# Editing a nanobody against ribosomal protein eL30

The site on large ribosomal subunit protein eL30 posed a mixed chemical problem. An exposed proline and phenylalanine lay beside a lysine, near a helix that began with adjacent acidic and basic residues. A binder had to cover nonpolar surface while compensating any polar groups it took out of water.

Target sequence: MLELGKKIAQAVATGKVIIGTERSLKALKRGQAKLVIVASNCAPEALEDAQHYSRLSGVELRVYEGDNVSLGLACGKPFSVDMLVVLDPGSSNILGTEGRR

Starting nanobody: EVQLVESGGGLVQPGGSLTLSCAASGSSFSSYILAWYRQAPGKKRELVAGIDPDGRTFYMDSVKGRFTISRDNAKNSVYLQMNSLRAEDTAVYYCAAFGRTGPGTFDEYWGQGTLVTVSS

Structure prediction before any mutation:
């Protein structure tokens, strides 16, 4: 549970992560995302869109166990983050070791 | 487009103080979230402190009580007052600005960095 925040930090540092609702949804629509993460207080409409596009793309959606301020800090950002997508996990184990959905 | 230029870095003894400054060019400074990051040799860049347009601040745990971030919108500047410096504070310090472009979306602008060395 606390590990997700550390995995996010690793993915940001060593991989490719898109941060922000609008850019994240665009990446989901383009089939570029491997994982979408939303804050516990993500706006309902954005959450519904993320759920919709992640289901269509076969991409896992995870809910971060903190609010958007906490998710921002996990990403190393000084602003609230409702949503992010992982394009490349880098050296993080955020997707797991088996490459399943 | 925003250009950011840091200054105020240097060599200081443990327990000493420094003030870092960052001057921004361009319009819209007052609407930006501003932050200081640092990167020590061989380590990942990390967020040190931030300040939003409303003046709310936050700090990483290891600097709370020692560092103070502030902004002066009239001068298009952000500052980091660093007190009670320790050897582990040695790093290149970067000024960053974040301009909102949509819901949860920000453009990022970065300075070139200023070196702070804390050594006896």
């Amino acid at each position: 549970m606390l590990e997700l925040g550390k995995k996010i930090a690793q993915a940001v540092a060593t991989g490719k992560v898109i941060i922000g609702t609008e850019r994240s949804l665009k990446a989901l629509k383009r089939g570029q995302a491997k994982l979408v993460i939303v804050a516990s207080n993500c706006a309902p409409e954005a959450l519904e869109d993320a759920q919709h596009y992640s289901r269509l793309s076969g991409v896992e959606l995870r809910v971060y166990e903190g609010d958007n301020v906490s998710l921002g800090l996990a990403c190393g950002k000084p602003f609230s983050v409702d949503m992010l997508v992982v394009l490349d996990p880098g050296s993080s184990n955020i997707l797991g070791t088996e490459g399943r959905r | 487009e925003v250009q950011l230029v840091e200054s105020g870095g240097g060599l200081v003894q443990p327990g000493g103080s420094l003030t870092l400054s960052c001057a921004a060019s361009g319009s819209s400074f007052s609407s930006y979230i501003l932050a200081w990051y640092r990167q020590a040799p061989g380590k990942k860049r990390e967020l040190v402190a931030g300040i939003d347009p409303d003046g709310r601040t936050f700090y990483m745990d290891s600097v709370k009580g020692r560092f103070t971030i502030s902004r002066d919108n009239a001068k298009n500047s952000v500052y980091l007052q660093m007190n009670s410096l320790r050897a582990e504070d040695t790093a290149v310090y970067y000024c960053a600005a974040f301009g909102r472009t949509g819901p949860g979306t920000f453009d990022e602008y970065w300075g070139q960095g200023t070196l702070v060395t804390v050594s006896s």

Every judgement of binding here came from a computed assessment of a predicted structure, and nothing was measured. Numbering runs sequentially along each chain and follows no antibody scheme.

Initially, binder residues Ile33 (CDR1) and Phe98 (CDR3) covered target Pro78 and Phe79, while Phe58 (CDR2) met target Leu73 and Pro78. Binder Tyr37 hydrogen-bonded to the backbone of target Gly76, and binder Glu108 paired with target Lys77. Each design was made by editing the best nanobody so far, called the reference, and was compared with it.

## Thr105Asp and Phe106Tyr

Combining Thr105Asp and Phe106Tyr in CDR3 gave a predicted gain, and both were kept. Threonine had only grazed the target helix, whereas aspartate lay against target Gly20 and hydrogen-bonded to the backbone of Thr21 and Glu22, despite the latter's like charge. Tyrosine preserved the contact with target Phe79 and added a backbone hydrogen bond to Arg23. Carboxylates suit the free amides at the start of a helix, a plausible explanation, although neither edit was isolated.

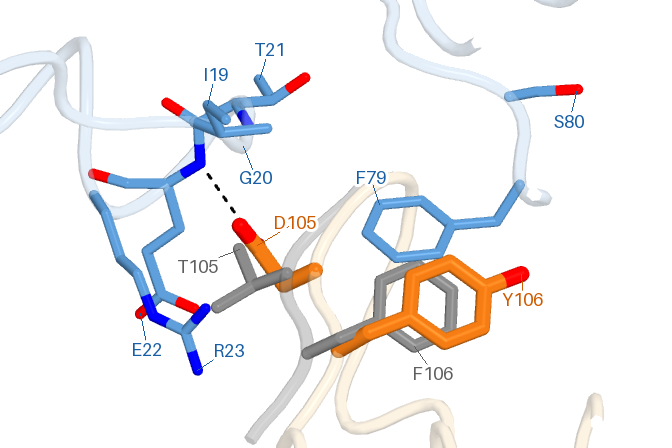
Thr105Asp and Phe106Tyr, with old side chains gray, new ones orange, and target residues including Thr21, Glu22, Arg23 and Phe79 blue. The close-ups each come from a single predicted structure, whose polar contacts are dashed; only those that persist from model to model count as bonds in the text.

## Phe58Ile

Phe58Ile in CDR2 left predicted binding about the same and was not kept. Isoleucine retained the contact with target Leu73 and also reached Pro78, suggesting that this nonpolar patch did not require a ring.

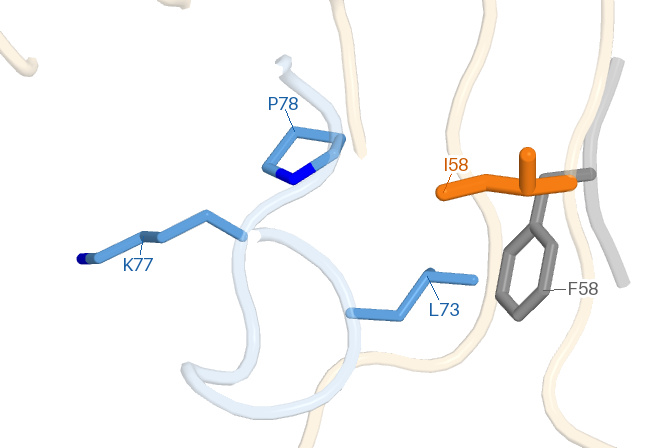
Phe58Ile beside target Leu73, Lys77 and Pro78.

## Gly102Asn and Glu108Asp

A predicted gain made the design with Gly102Asn and Glu108Asp the new reference. Asparagine rested against target Glu22, where glycine had made no stable contact, but the shorter acid gave up the salt bridge to target Lys77. This trade within CDR3 did not clearly explain the gain.

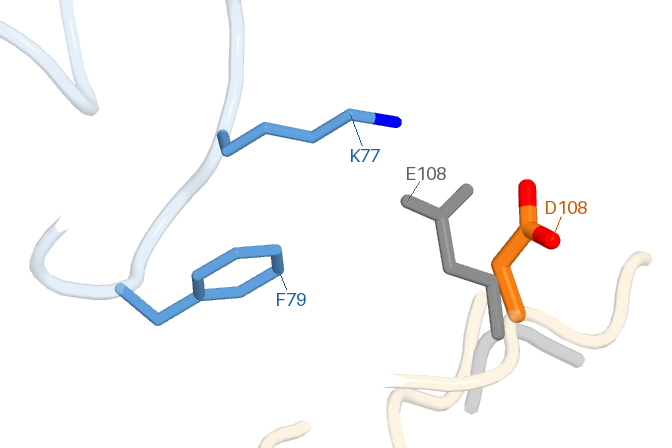
Glu108Asp beside target Lys77 and Phe79.

## Phe58Tyr and Asp107Ala

Phe58Tyr with Asp107Ala was roughly neutral in the prediction, so the reference stood. In a shifted pose, tyrosine extended beyond target Leu73 to Val69, Pro78 and Phe79, and hydrogen-bonded to the backbone of Ser80. Alanine removed a CDR3 salt bridge to target Arg23, and binder Asp105 lost part of its hold on the helix. These effects may have cancelled.

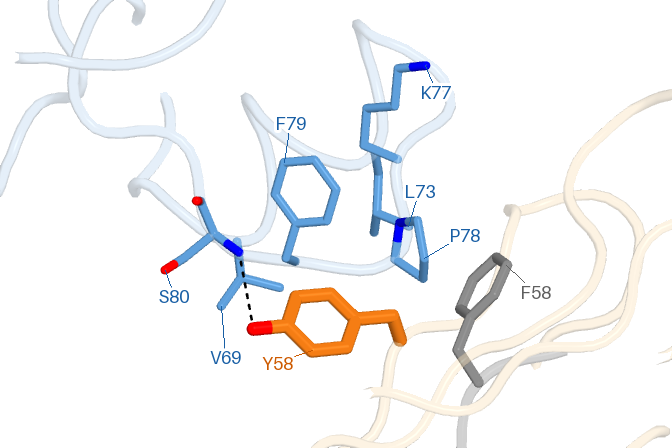
Phe58Tyr among target Val69, Leu73, Pro78, Phe79 and Ser80.

## Phe98Gln and Gly104His

The CDR3 edits Phe98Gln and Gly104His brought a large predicted loss and were dropped. Phenylalanine had covered target Pro78 and Phe79, and glycine had skimmed target Gly20 and Thr21. The variant could not be placed reliably, leaving lost nonpolar contact and crowding by histidine as possible causes.

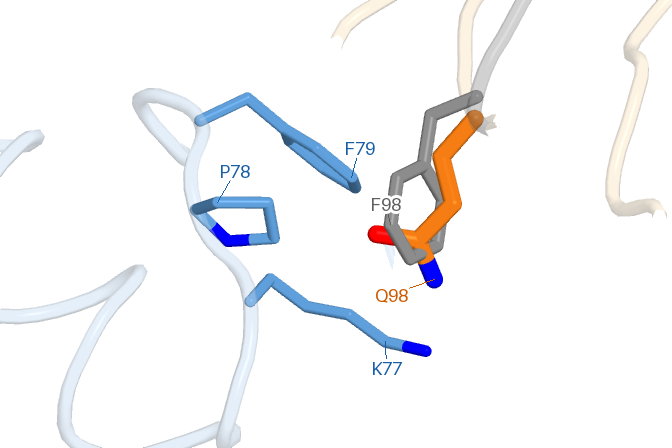
Phe98Gln, laid onto the earlier design's pose, with target Lys77, Pro78 and Phe79.

## Phe58Trp and Asp105Thr

Pairing Phe58Trp with Asp105Thr produced a large predicted loss, and neither was retained. Tryptophan still met target Leu73 and added Pro78, but threonine lost aspartate's hydrogen bonds to the backbone of target Thr21, Glu22 and Arg23. Binder Asn102, Tyr106 and Asp107 also let go of that helix, suggesting that aspartate had anchored the surrounding loop.

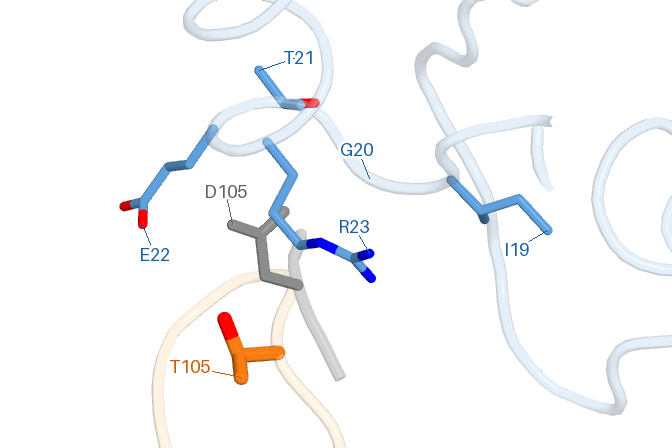
Asp105Thr beside target Gly20, Thr21, Glu22 and Arg23.

## Pro103Arg

Pro103Arg alone yielded a predicted gain and entered the reference. Proline had merely brushed target Thr21 and Glu22, whereas arginine lay along Glu22 and formed a salt bridge with it. Binder Asn102 lost its contact with that glutamate, while framework Lys44 gained one with target Ala13. A complementary charge in CDR3 was the likeliest source of the gain.

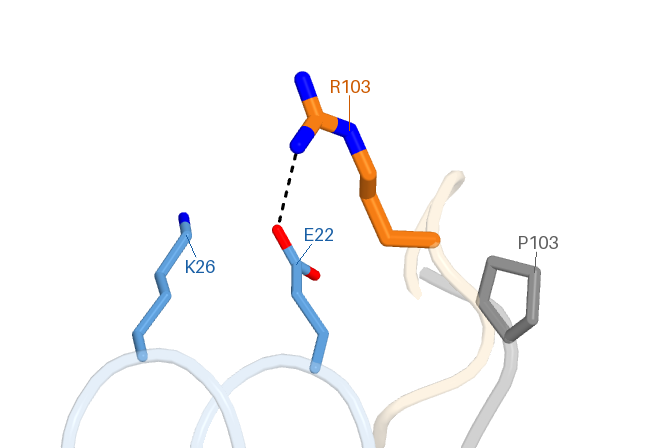
Pro103Arg with target Glu22 and Lys26.

## Phe58Trp and Tyr106Ala

A large predicted loss ruled out Phe58Trp with Tyr106Ala. The pose moved, position 58 left target Leu73, and binder Arg103 parted from target Glu22. Alanine kept the backbone hydrogen bond to target Arg23 and still touched Phe79. Either added bulk at 58 or the missing ring at 106 could have unsettled the fit.

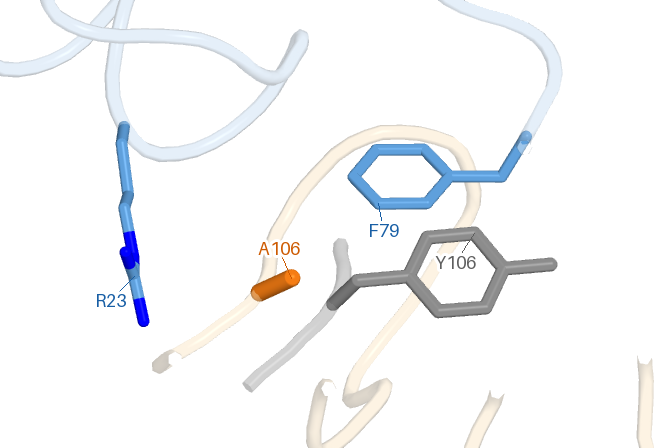
Tyr106Ala with target Arg23 and Phe79.

## Phe98Lys

On its own, Phe98Lys caused a large predicted loss and was discarded. No dependable pose emerged, but a charged, flexible chain was probably a poor substitute for the ring that had covered target Pro78 and Phe79.

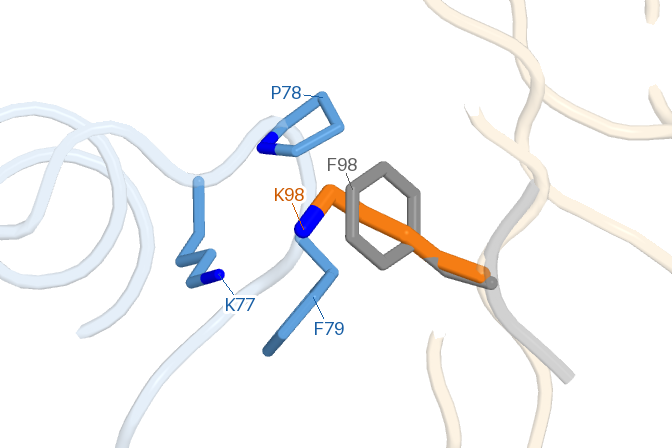
Phe98Lys, superposed on the earlier design's pose, with target Lys77, Pro78 and Phe79.

## Ile33Val

Ile33Val in CDR1 made no appreciable predicted difference, and isoleucine stayed. The smaller valine held target Pro78 but no longer reached Phe79, a contact that therefore appeared dispensable.

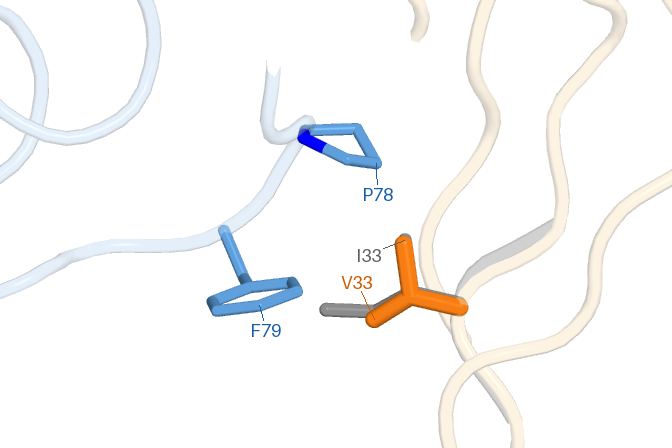
Ile33Val beside target Pro78 and Phe79.

## Asp108Gln

The single edit Asp108Gln led to a large predicted loss and was set aside. In the current reference, aspartate did form a salt bridge with target Lys77, whereas neutral glutamine only skirted Lys77 and Phe79. Negative charge seemed important here, since a new salt bridge between binder Asp105 and target Arg23 did not compensate.

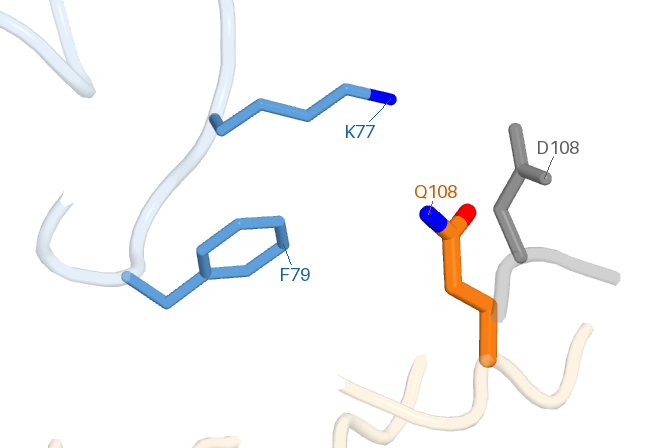
Asp108Gln beside target Lys77 and Phe79.

## Asp105Tyr and Tyr106Val

With Asp105Tyr and Tyr106Val, the predicted loss was large and the reference remained. Tyrosine leaned on target Arg23 without aspartate's bonds to the helix backbone. Valine still met target Phe79, but its backbone hydrogen bond to Arg23 vanished, as did the salt bridge from binder Asp107. The loop had apparently lost much of its polar attachment.

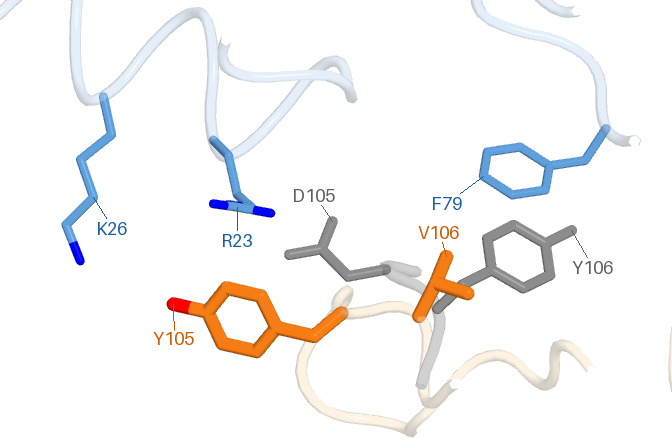
Asp105Tyr and Tyr106Val, with the old binder laid onto the new pose, near target Arg23, Lys26 and Phe79.

## Asp105Arg and Asp107Glu

Asp105Arg with Asp107Glu also incurred a large predicted loss and was rejected. Arginine forfeited the bonds to the helix backbone and brought positive charge near target Arg23 and Lys26, probably causing repulsion. Glutamate, although still acidic, did not maintain the salt bridge to target Arg23.

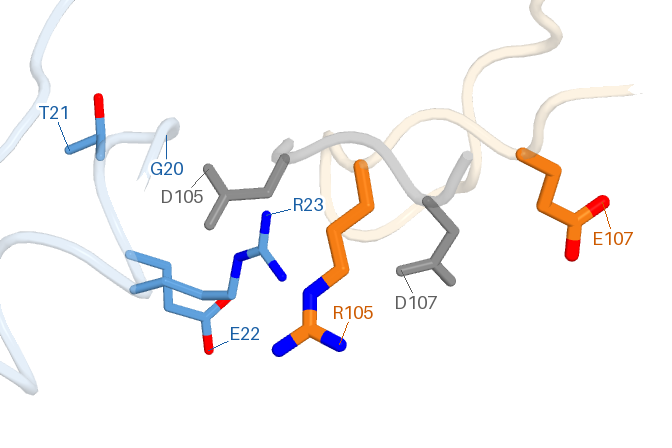
Asp105Arg and Asp107Glu with target Gly20, Thr21, Glu22 and Arg23.

## Asp105Arg and Tyr106Phe

The design carrying Asp105Arg and Tyr106Phe showed a large predicted loss and went no further. Its placement was too uncertain to interpret, although an arginine side chain could not have accepted the hydrogen bonds that aspartate took from the target backbone.

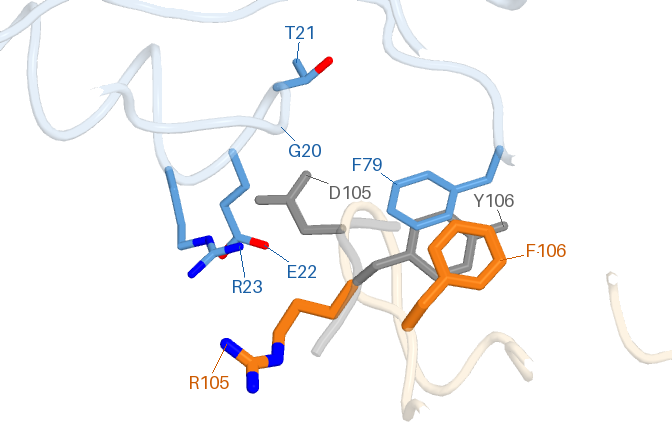
Asp105Arg and Tyr106Phe with target Thr21, Glu22, Arg23 and Phe79.

## Ile33Val and Phe98Trp

Ile33Val together with Phe98Trp gave a large predicted loss, leaving the reference unchanged. Both positions still contacted target Pro78 and Phe79, but binder Asp105 lost target Gly20 and Thr21 while gaining a salt bridge to Arg23. Because Ile33Val alone had been neutral, tryptophan was the likely cause, perhaps because its bulk displaced CDR3.

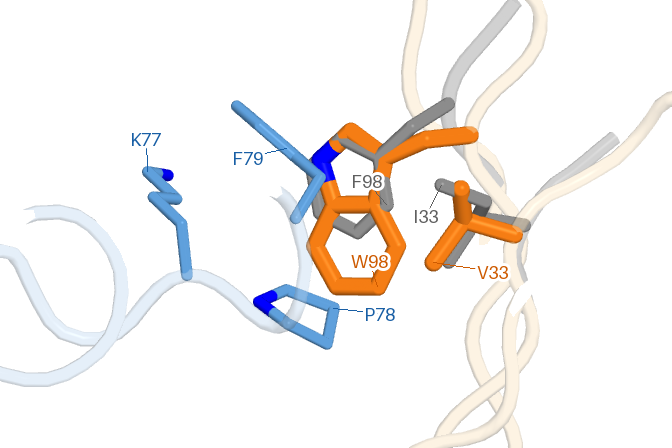
Phe98Trp and Ile33Val beside target Lys77, Pro78 and Phe79.

## Ile33Leu and Arg103Tyr

A predicted loss followed Ile33Leu and Arg103Tyr, and neither was adopted. Leucine, branched differently from isoleucine, scarcely reached target Pro78 and Phe79. Tyrosine stayed against target Glu22 but could not form the salt bridge. Either change may have contributed.

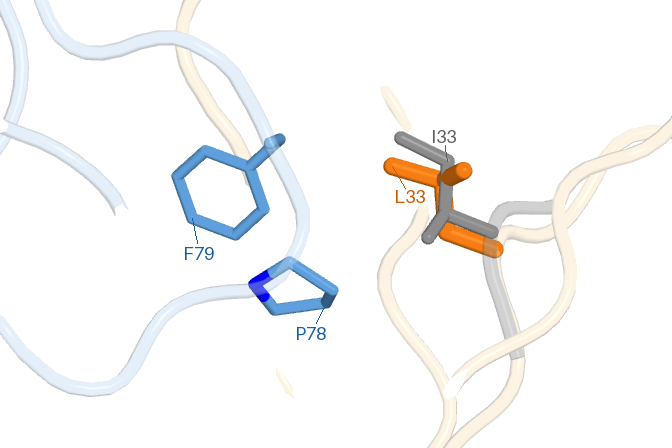
Ile33Leu beside target Pro78 and Phe79.

## Asp105Tyr and Tyr106Phe

Asp105Tyr with Tyr106Phe resulted in a large predicted loss and was not carried forward. The new rings touched target Arg23 and Phe79, respectively, but the hydrogen bonds to the helix disappeared, along with the salt bridge from binder Arg103. Added contacts around target Lys77 and Pro78 apparently could not replace them.

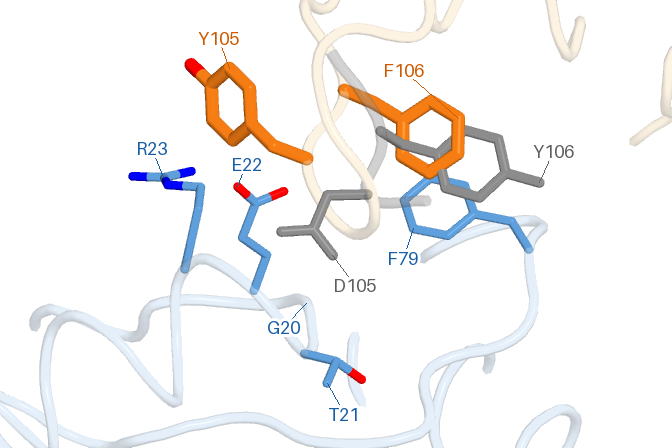
Asp105Tyr and Tyr106Phe with target Thr21, Glu22, Arg23 and Phe79.

## Gly102Asn, Pro103Arg, Thr105Asp, Phe106Tyr and Glu108Asp together

The best design was the reference established by Pro103Arg, which carried these five CDR3 edits. It showed a large predicted gain over the start, and its interface was modelled with moderate confidence.

Final nanobody: EVQLVESGGGLVQPGGSLTLSCAASGSSFSSYILAWYRQAPGKKRELVAGIDPDGRTFYMDSVKGRFTISRDNAKNSVYLQMNSLRAEDTAVYYCAAFGRTNRGDYDDYWGQGTLVTVSS

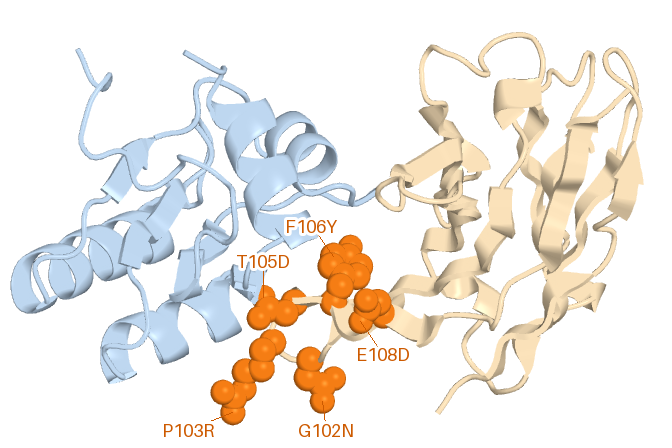
The final complex, with the target pale blue, the binder pale orange, and side chains that differ from the start as orange spheres.

## What eL30 asked of a binder

Over target Pro78 and Phe79, the predictions favored a fitted nonpolar surface, with phenylalanine at binder position 98 and isoleucine or valine at 33. Phenylalanine or isoleucine at 58 served against target Leu73.

Around this patch they favored complementary polar groups. Binder Asp105 accepted hydrogen bonds from the start of the target helix, and neighbouring Tyr106 spanned target Arg23 and Phe79. Binder Arg103, Asp107 and Asp108 paired with target Glu22, Arg23 and Lys77, respectively, with single edits supporting the charges at 103 and 108.

The predictions disfavored polar or larger side chains at 98 and neutral glutamine at 108. Every design that replaced Asp105 or introduced Trp58 also suffered a large predicted loss, although each carried a second edit.